# Reading an antibody interface with a DUF4754 protein

The target, a DUF4754 domain-containing protein: MKKAYAVLINELLQQYHYKKENLNSAIATAEAVRQLSLNDYAFRLSIGMEGLASVARAAGDDVSADALESLVSLCNCGEIPSPVSLEHFSA

The starting antibody Fv: VH: QITLKESGPTLVKPTQTLTLTCTVSGFRLMLYIINWIRQPPGKALEWLGVIFLLGEKLYNAAFMSRLTITKDNSKNQVVLTMNNMDPVDTATYYCARTDLYFDGMFFDYWGQGTLVTVSS VL: DIQMTQSPSSLSASVGDRVTITCKASQDISDQLAWYQQKPGKAPKLLIYDASNRFTGVPDRFSGSGYGTDFTFTISSLQPEDIATYFCQQYNSLPFTFGQGTKLEIK

Predicted complex (target, then binder):
Amino acid sequence: MKKAYAVLINELLQQYHYKKENLNSAIATAEAVRQLSLNDYAFRLSIGMEGLASVARAAGDDVSADALESLVSLCNCGEIPSPVSLEHFSA
Amino acid sequence: QITLKESGPTLVKPTQTLTLTCTVSGFRLMLYIINWIRQPPGKALEWLGVIFLLGEKLYNAAFMSRLTITKDNSKNQVVLTMNNMDPVDTATYYCARTDLYFDGMFFDYWGQGTLVTVSS
Amino acid sequence: DIQMTQSPSSLSASVGDRVTITCKASQDISDQLAWYQQKPGKAPKLLIYDASNRFTGVPDRFSGSGYGTDFTFTISSLQPEDIATYFCQQYNSLPFTFGQGTKLEIK
Repeated sequence: MKKAYAVLINELLQQYHYKKENLNSAIATAEAVRQLSLNDYAFRLSIGMEGLASVARAAGDDVSADALESLVSLCNCGEIPSPVSLEHFSA
Repeated sequence: QITLKESGPTLVKPTQTLTLTCTVSGFRLMLYIINWIRQPPGKALEWLGVIFLLGEKLYNAAFMSRLTITKDNSKNQVVLTMNNMDPVDTATYYCARTDLYFDGMFFDYWGQGTLVTVSS
Repeated sequence: DIQMTQSPSSLSASVGDRVTITCKASQDISDQLAWYQQKPGKAPKLLIYDASNRFTGVPDRFSGSGYGTDFTFTISSLQPEDIATYFCQQYNSLPFTFGQGTKLEIK
């Protein structure tokens, strides 16, 4: 995956984890509301990642597109990764 | 120009089923939560239920035996079905949007509402 | 169900007056309260969320405060276009519930 996509993915992941922590630490009163809201945050994240995968695919960057689609599949299974170090990505 | 618009019958007989359609524009229905709320004449608003992005629903317990909310993202439509209508169900019915960005179940945009009268 | 009680149920004031409306929850709702404006024959509009945050585009003469059970909505200087019914809504517990409204009129 190109570093530019990794930066954008990390922004989406940071936003998801921020929302999750806010929702978990709030005095939430209805567990059903909390759980469905978390499911919806995960879905919005996967839509953002799918959008990035489509951009990469249209640009002919199939390596980045495949990596992004793998992240989408992981998120759709309910496994949301932490933001990753950018040191391992090339520009 | 975010808009929501309720449509359906304005007169329903007792025992009949009410079907209302909320048509949205100016935003993607797949990315926002939709609620149904009603206001009986001269009374407080009553929250009826909500449909989340993936189609999961929560209903007000007072109505849940009679209430179904469904949606079709491709048509930008959310549908309320309420069975066994009674004159006390006479109210203005609204659909309203929740944006999860704000971490709260409040309603940032509302439709204009539609008055449903239940009478013989 | 959490009951939301507004005071007063109606209010008359002059242009330029400071207007205060209160909302009391029957149990602790932290800051999970919104305020709405509804003009006759129109859709409600969101003014305040999380007790004190103005929604986008809401004039700064509208403000809210409170935490727990007691909440206040204030219009610092009443304008002619502020004629409406104002109501609160809690989103702490299911079902979400609304105050009965305060009808605001200009003298």

The site is mostly helical. Target Ala32, Val33 and Leu36 form one hydrophobic patch, and Phe43 and Ile47 form another. Asn39 and Asp40 lie between them in sequence, while Lys19 and Arg44 supply positive charge. The heavy chain covers this surface, and the light chain reaches a target loop at Ala28 to Ala30.

Binder residues are labelled heavy or light, and all others belong to the target. Numbering is sequential along each chain and follows no antibody scheme. Every structure and change in binding here is computed, not measured. Each mutant is compared with the working design, the best so far.

## The heavy chain across the helical face

Heavy Glu56 sits in CDR-H2. What does heavy Glu56Trp do?

Prediction: The modelled interface deteriorates. The glutamate rests against Leu36, whereas the mutant cannot be placed with confidence. An indole might seem a natural partner for leucine, but it may be too bulky here.

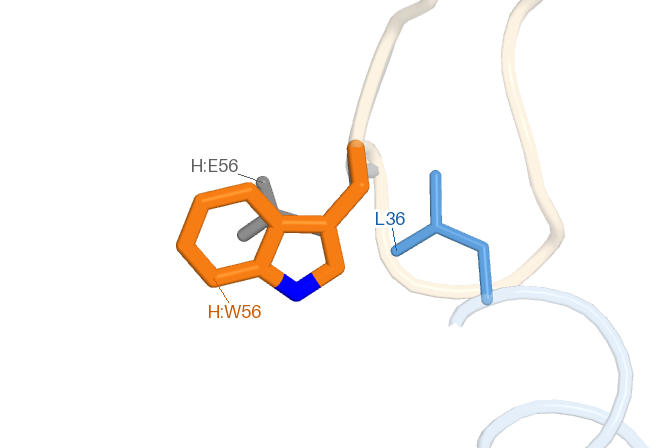
Heavy Glu56Trp beside target Leu36, with the old side chain in gray, the new one in orange and the target in blue. In every panel, a dashed line is a polar contact in that particular model; some don't hold up in repeat predictions, and the text doesn't count them.

What if two hydrophobic residues change together, with heavy Phe52Met in CDR-H2 and light Leu94Val in CDR-L3?

Prediction: Predicted affinity decreases. Heavy Phe52 lies against Leu36 and Asp40, and light Leu94 against Ala30 and Val33. The mutant has no reliable pose. Losing the ring or shortening the leucine could each loosen the fit.

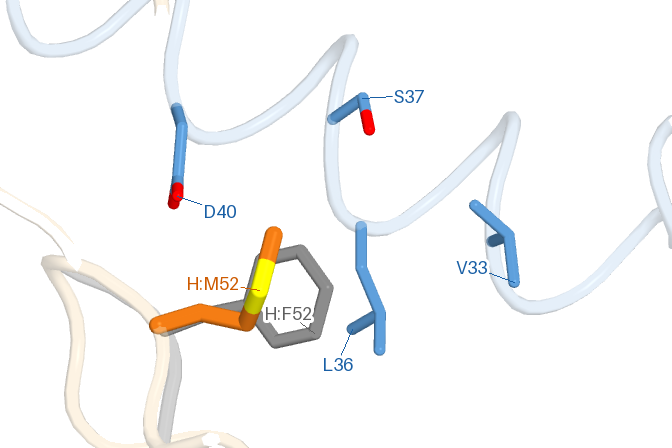
Heavy Phe52Met with target Val33, Leu36, Ser37 and Asp40.

How about heavy Leu31Glu in CDR-H1 with heavy Asp103Trp in CDR-H3?

Prediction: The pair scores below the working design. Heavy Leu31 touches Ile47, while heavy Asp103 forms a salt bridge with Lys19 and a hydrogen bond with Tyr41. The new contacts are uncertain. Placing charge beside isoleucine and removing it beside lysine are both plausible costs, and they cannot be separated here.

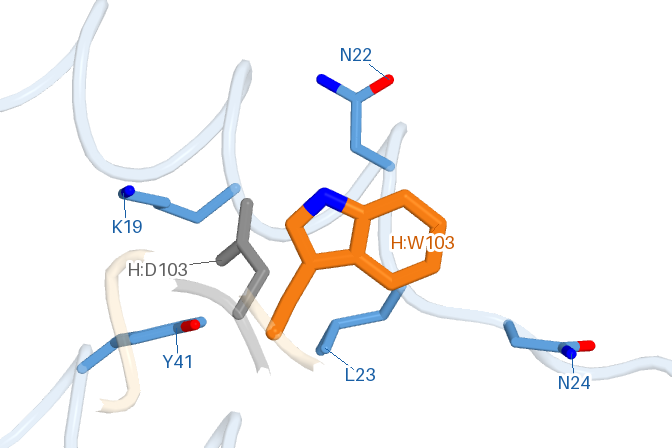
Heavy Asp103Trp near target Lys19, Asn22 and Tyr41.

Does moving a methyl branch in CDR-H2 matter, as in heavy Leu58Ile?

Prediction: Predicted binding is essentially unchanged, and leucine stays. Both isomers cover Ala32, Val33 and Leu36. Elsewhere, CDR-H3 trades hydrogen bonds to Tyr41 for backbone hydrogen bonds to Lys19.

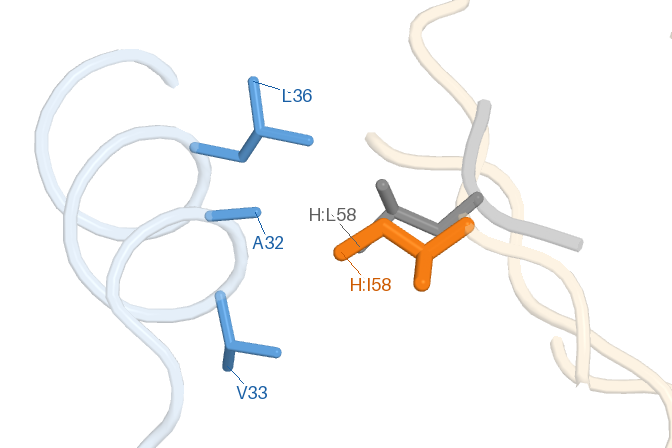
Heavy Leu58Ile against target Ala32, Val33 and Leu36.

What follows from heavy Leu54Asp, in the same loop?

Prediction: Predicted affinity decreases sharply. The leucine leans on Phe43, and no dependable arrangement emerges for the mutant. A carboxylate is costly to bury against a ring, and nearby Asp40 may repel it.

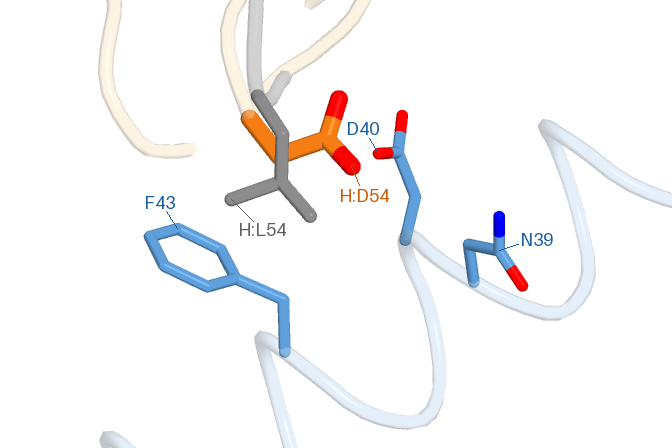
Heavy Leu54Asp with target Asn39, Asp40 and Phe43.

## The two ends of the site

Light Asn92 faces the target loop from CDR-L3. What does light Asn92Tyr bring?

Prediction: The mutant scores about level with the working design and is set aside. Asparagine only grazes Thr29 and Ala30, while tyrosine settles against Ala28. A new contact need not raise predicted affinity.

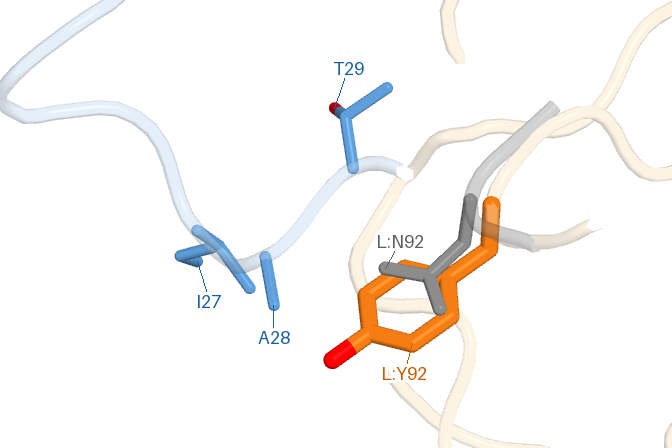
Light Asn92Tyr beside target Ile27, Ala28 and Thr29.

And over in CDR-H1, what of heavy Met30Ile?

Prediction: The modelled interface holds steady, so the edit is not adopted. Either side chain touches Phe43, which suggests some freedom in hydrophobic shape.

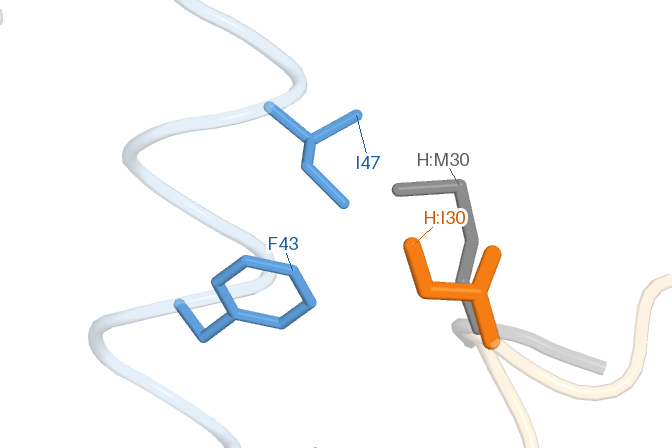
Heavy Met30Ile with target Phe43 and Ile47.

## The surface around Leu36 and Asp40

What happens when heavy Phe52Lys is combined with light Ser93Asn in CDR-L3?

Prediction: Predicted binding is greatly reduced. The heavy Phe52 ring covers Leu36 and Asp40, light Ser93 has no consistent partner, and the mutant finds no convincing position. Suspicion falls on the lost ring, since both mutants lacking it fare poorly, but neither tests that loss alone.

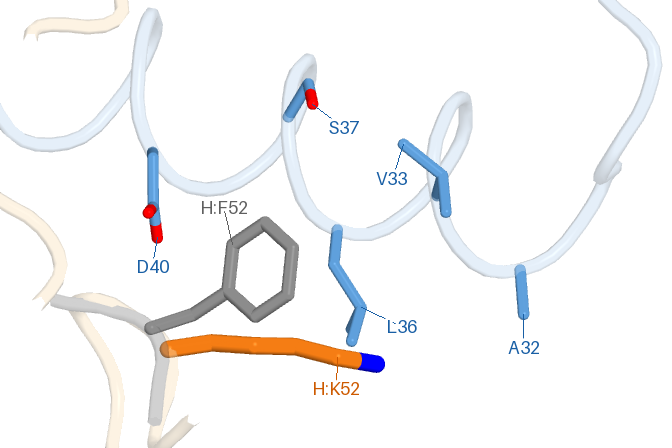
Heavy Phe52Lys, laid onto the earlier design's pose, near target Val33, Leu36 and Asp40.

Back at heavy position 54, how does Leu54Thr fare?

Prediction: The modelled interface improves, and this becomes the working design. Threonine keeps the Phe43 contact, reaches Asn39 and adds a backbone hydrogen bond to Asp40. Heavy Glu56 also gains a hydrogen bond to Asn39, and heavy Met30 reaches Ile47. A small, neutral side chain may let the loop sit closer than leucine does, without the charge of aspartate.

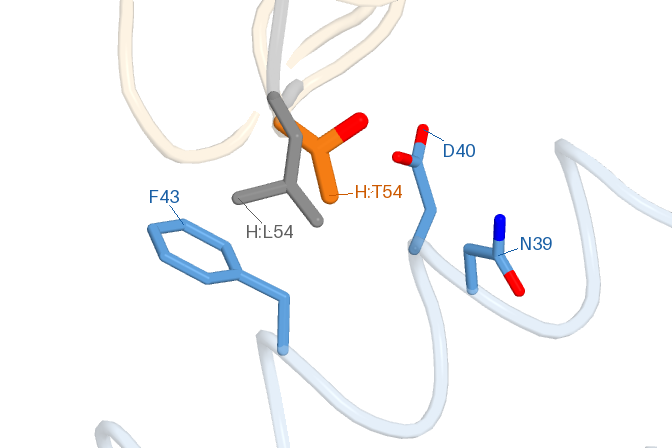
Heavy Leu54Thr with target Asn39, Asp40 and Phe43.

Next door, what does a positive charge do in heavy Leu53Arg?

Prediction: This mutant scores far below the working design. The leucine nestles among Asp40, Phe43 and Arg44, with a backbone hydrogen bond to Asp40. Arginine could in principle pair with Asp40, but no trustworthy pose results. Crowding or repulsion from Arg44 may outweigh that attraction.

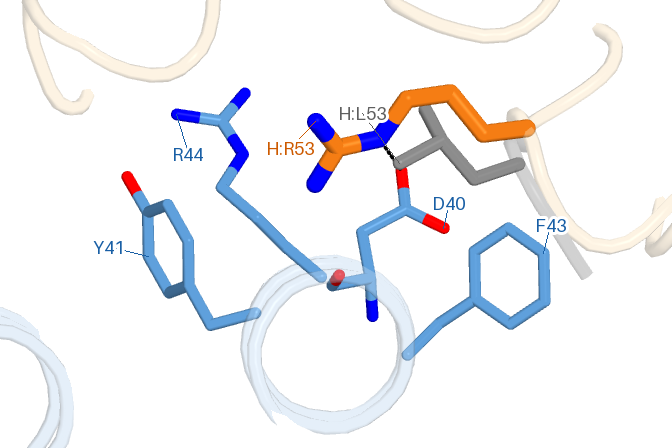
Heavy Leu53Arg among target Asp40, Tyr41, Phe43 and Arg44.

What if an acid is shortened by one carbon, with heavy Glu56Asp?

Prediction: Predicted affinity stays about the same, and glutamate is retained. Aspartate still touches Leu36 but loses the hydrogen bond to Asn39, while heavy Asp103 gains one to Asn22. These changes may offset each other, or neither may matter much.

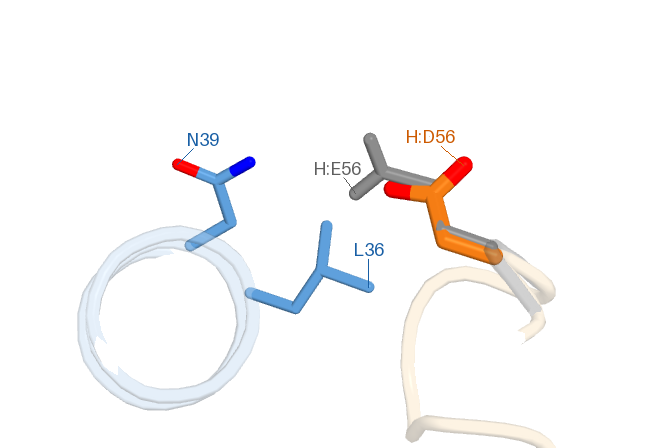
Heavy Glu56Asp beside target Leu36 and Asn39.

And if a hydrophobic side chain is shortened, with heavy Leu58Val?

Prediction: The modelled interface deteriorates severely. Leucine spans Ala32, Val33 and Leu36, whereas the mutant's placement is unresolved. Because isoleucine is tolerated, the likelier problem is valine's reach, not its branching.

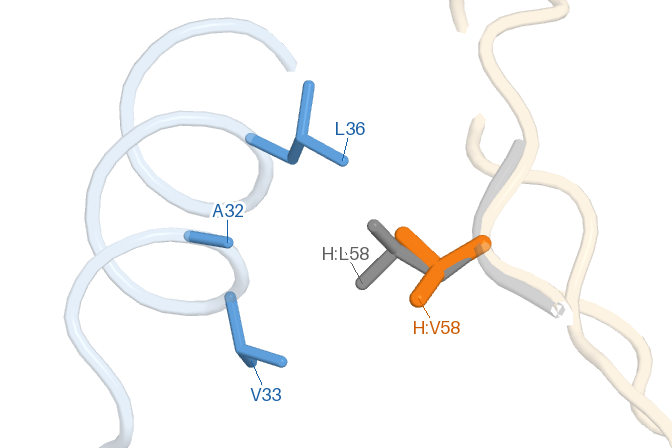
Heavy Leu58Val with target Ala32, Val33 and Leu36.

## CDR-H3 and its neighbouring loops

How does CDR-H3 respond to an aromatic ring, in heavy Leu100Phe?

Prediction: Predicted binding is reduced. Phenylalanine preserves the contacts with Ser37 and Tyr41, including the backbone hydrogen bond to Tyr41, but loses leucine's contact with Asp40. A flat ring may fit this space less well.

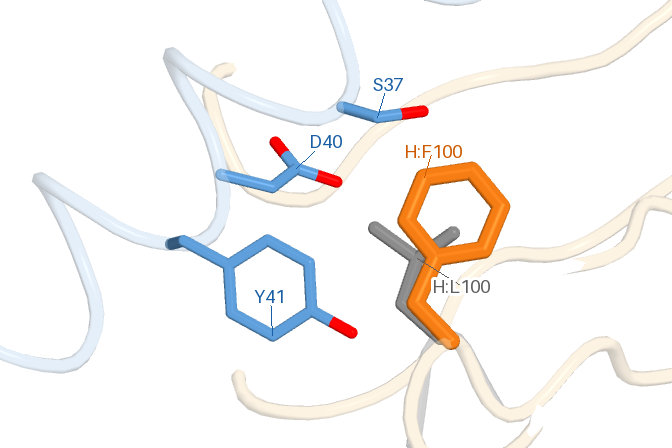
Heavy Leu100Phe against target Ser37, Asp40 and Tyr41.

Returning to CDR-H2, what comes of heavy Leu53Met?

Prediction: Predicted affinity increases, and the edit joins the working design. Methionine keeps the backbone hydrogen bond to Asp40 and still lies against Asp40 and Phe43, though the Arg44 contact drops out of this model. The contacts do not explain the gain; a flexible, unbranched chain may simply fit more comfortably.

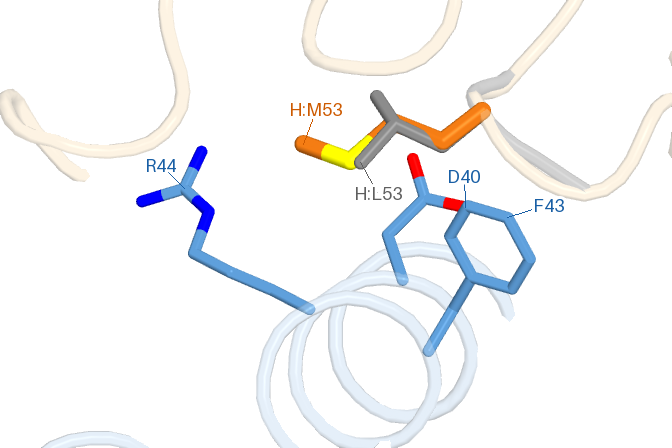
Heavy Leu53Met with target Asp40, Phe43 and Arg44.

With heavy Met53 in place, what does heavy Leu58Val do?

Prediction: It scores below the working design. Valine only brushes Leu36 and leaves Ala32 and Val33, supporting the idea that it is too short. Heavy Thr54 also loses touch with Asn39. Heavy Leu31 picks up Ile47 and heavy Asp99 a salt bridge with Arg44, apparently without compensating.

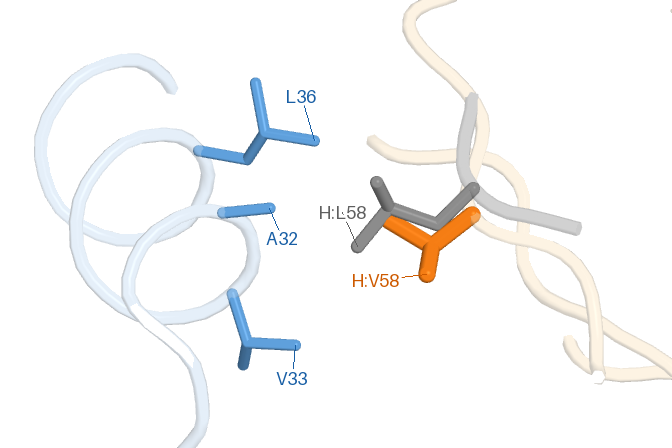
Heavy Leu58Val facing target Ala32, Val33 and Leu36.

What about pairing heavy Met30Ile with heavy Tyr101Glu in CDR-H3?

Prediction: Predicted binding is improved, and both edits are kept. Heavy Ile30 touches Phe43 and Ile47, just as methionine does. Heavy Glu101 retains tyrosine's backbone hydrogen bond to Lys19 and adds salt bridges with Lys19 and Arg44. Heavy Leu31 also gains contact with Ile47, and light Asn92 a hydrogen bond to the Ala28 backbone. The salt bridges are a plausible cause, since heavy Met30Ile alone is neutral in an earlier background, but the glutamate is never tested by itself.

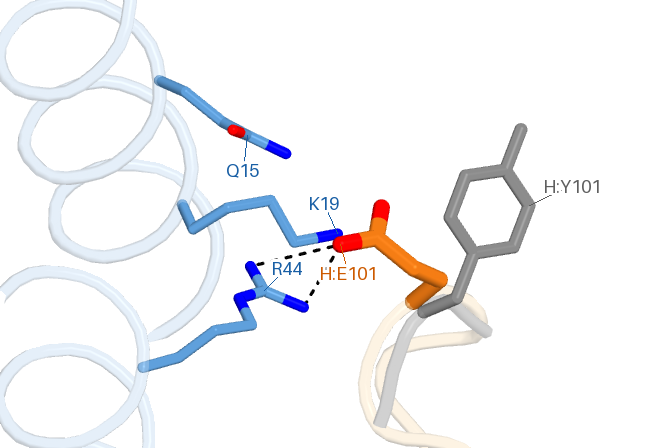
Heavy Tyr101Glu with target Gln15, Lys19 and Arg44.

## The whole interface

The best design of the series carries heavy Met30Ile, Leu53Met, Leu54Thr and Tyr101Glu. It scores far above the start, and confidence in its modelled interface is moderate.

Its sequence: VH: QITLKESGPTLVKPTQTLTLTCTVSGFRLILYIINWIRQPPGKALEWLGVIFMTGEKLYNAAFMSRLTITKDNSKNQVVLTMNNMDPVDTATYYCARTDLEFDGMFFDYWGQGTLVTVSS VL: DIQMTQSPSSLSASVGDRVTITCKASQDISDQLAWYQQKPGKAPKLLIYDASNRFTGVPDRFSGSGYGTDFTFTISSLQPEDIATYFCQQYNSLPFTFGQGTKLEIK

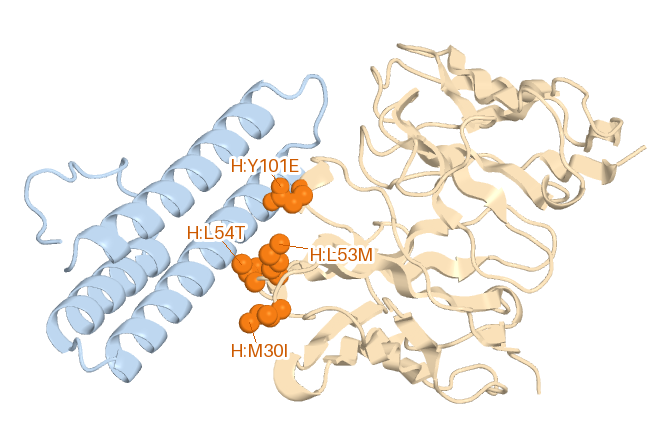
The final complex, with the target in pale blue, the binder in pale orange and side chains that differ from the start as orange spheres.

So what does this target want? The predictions favor hydrophobic cover on both patches. Around Val33 and Leu36, that means leucine or isoleucine at heavy 58, alongside heavy Phe52, heavy Met105 and light Leu94. Over Phe43 and Ile47, it means methionine or isoleucine at heavy 30, beside heavy Leu31.

Between the patches, they favor flexible methionine at heavy 53 and small, neutral threonine at heavy 54, both making backbone hydrogen bonds to Asp40. Leucine suits heavy 100, and either acid serves at heavy 56. Acids at heavy 101 and 103 complement Lys19, with heavy Glu101 also reaching Arg44, though their support comes from paired edits.

The predictions argue against arginine at heavy 53, aspartate at heavy 54, valine at heavy 58, and the bulky rings tried at heavy 56 and 100. With less certainty, they also discourage replacing heavy Phe52.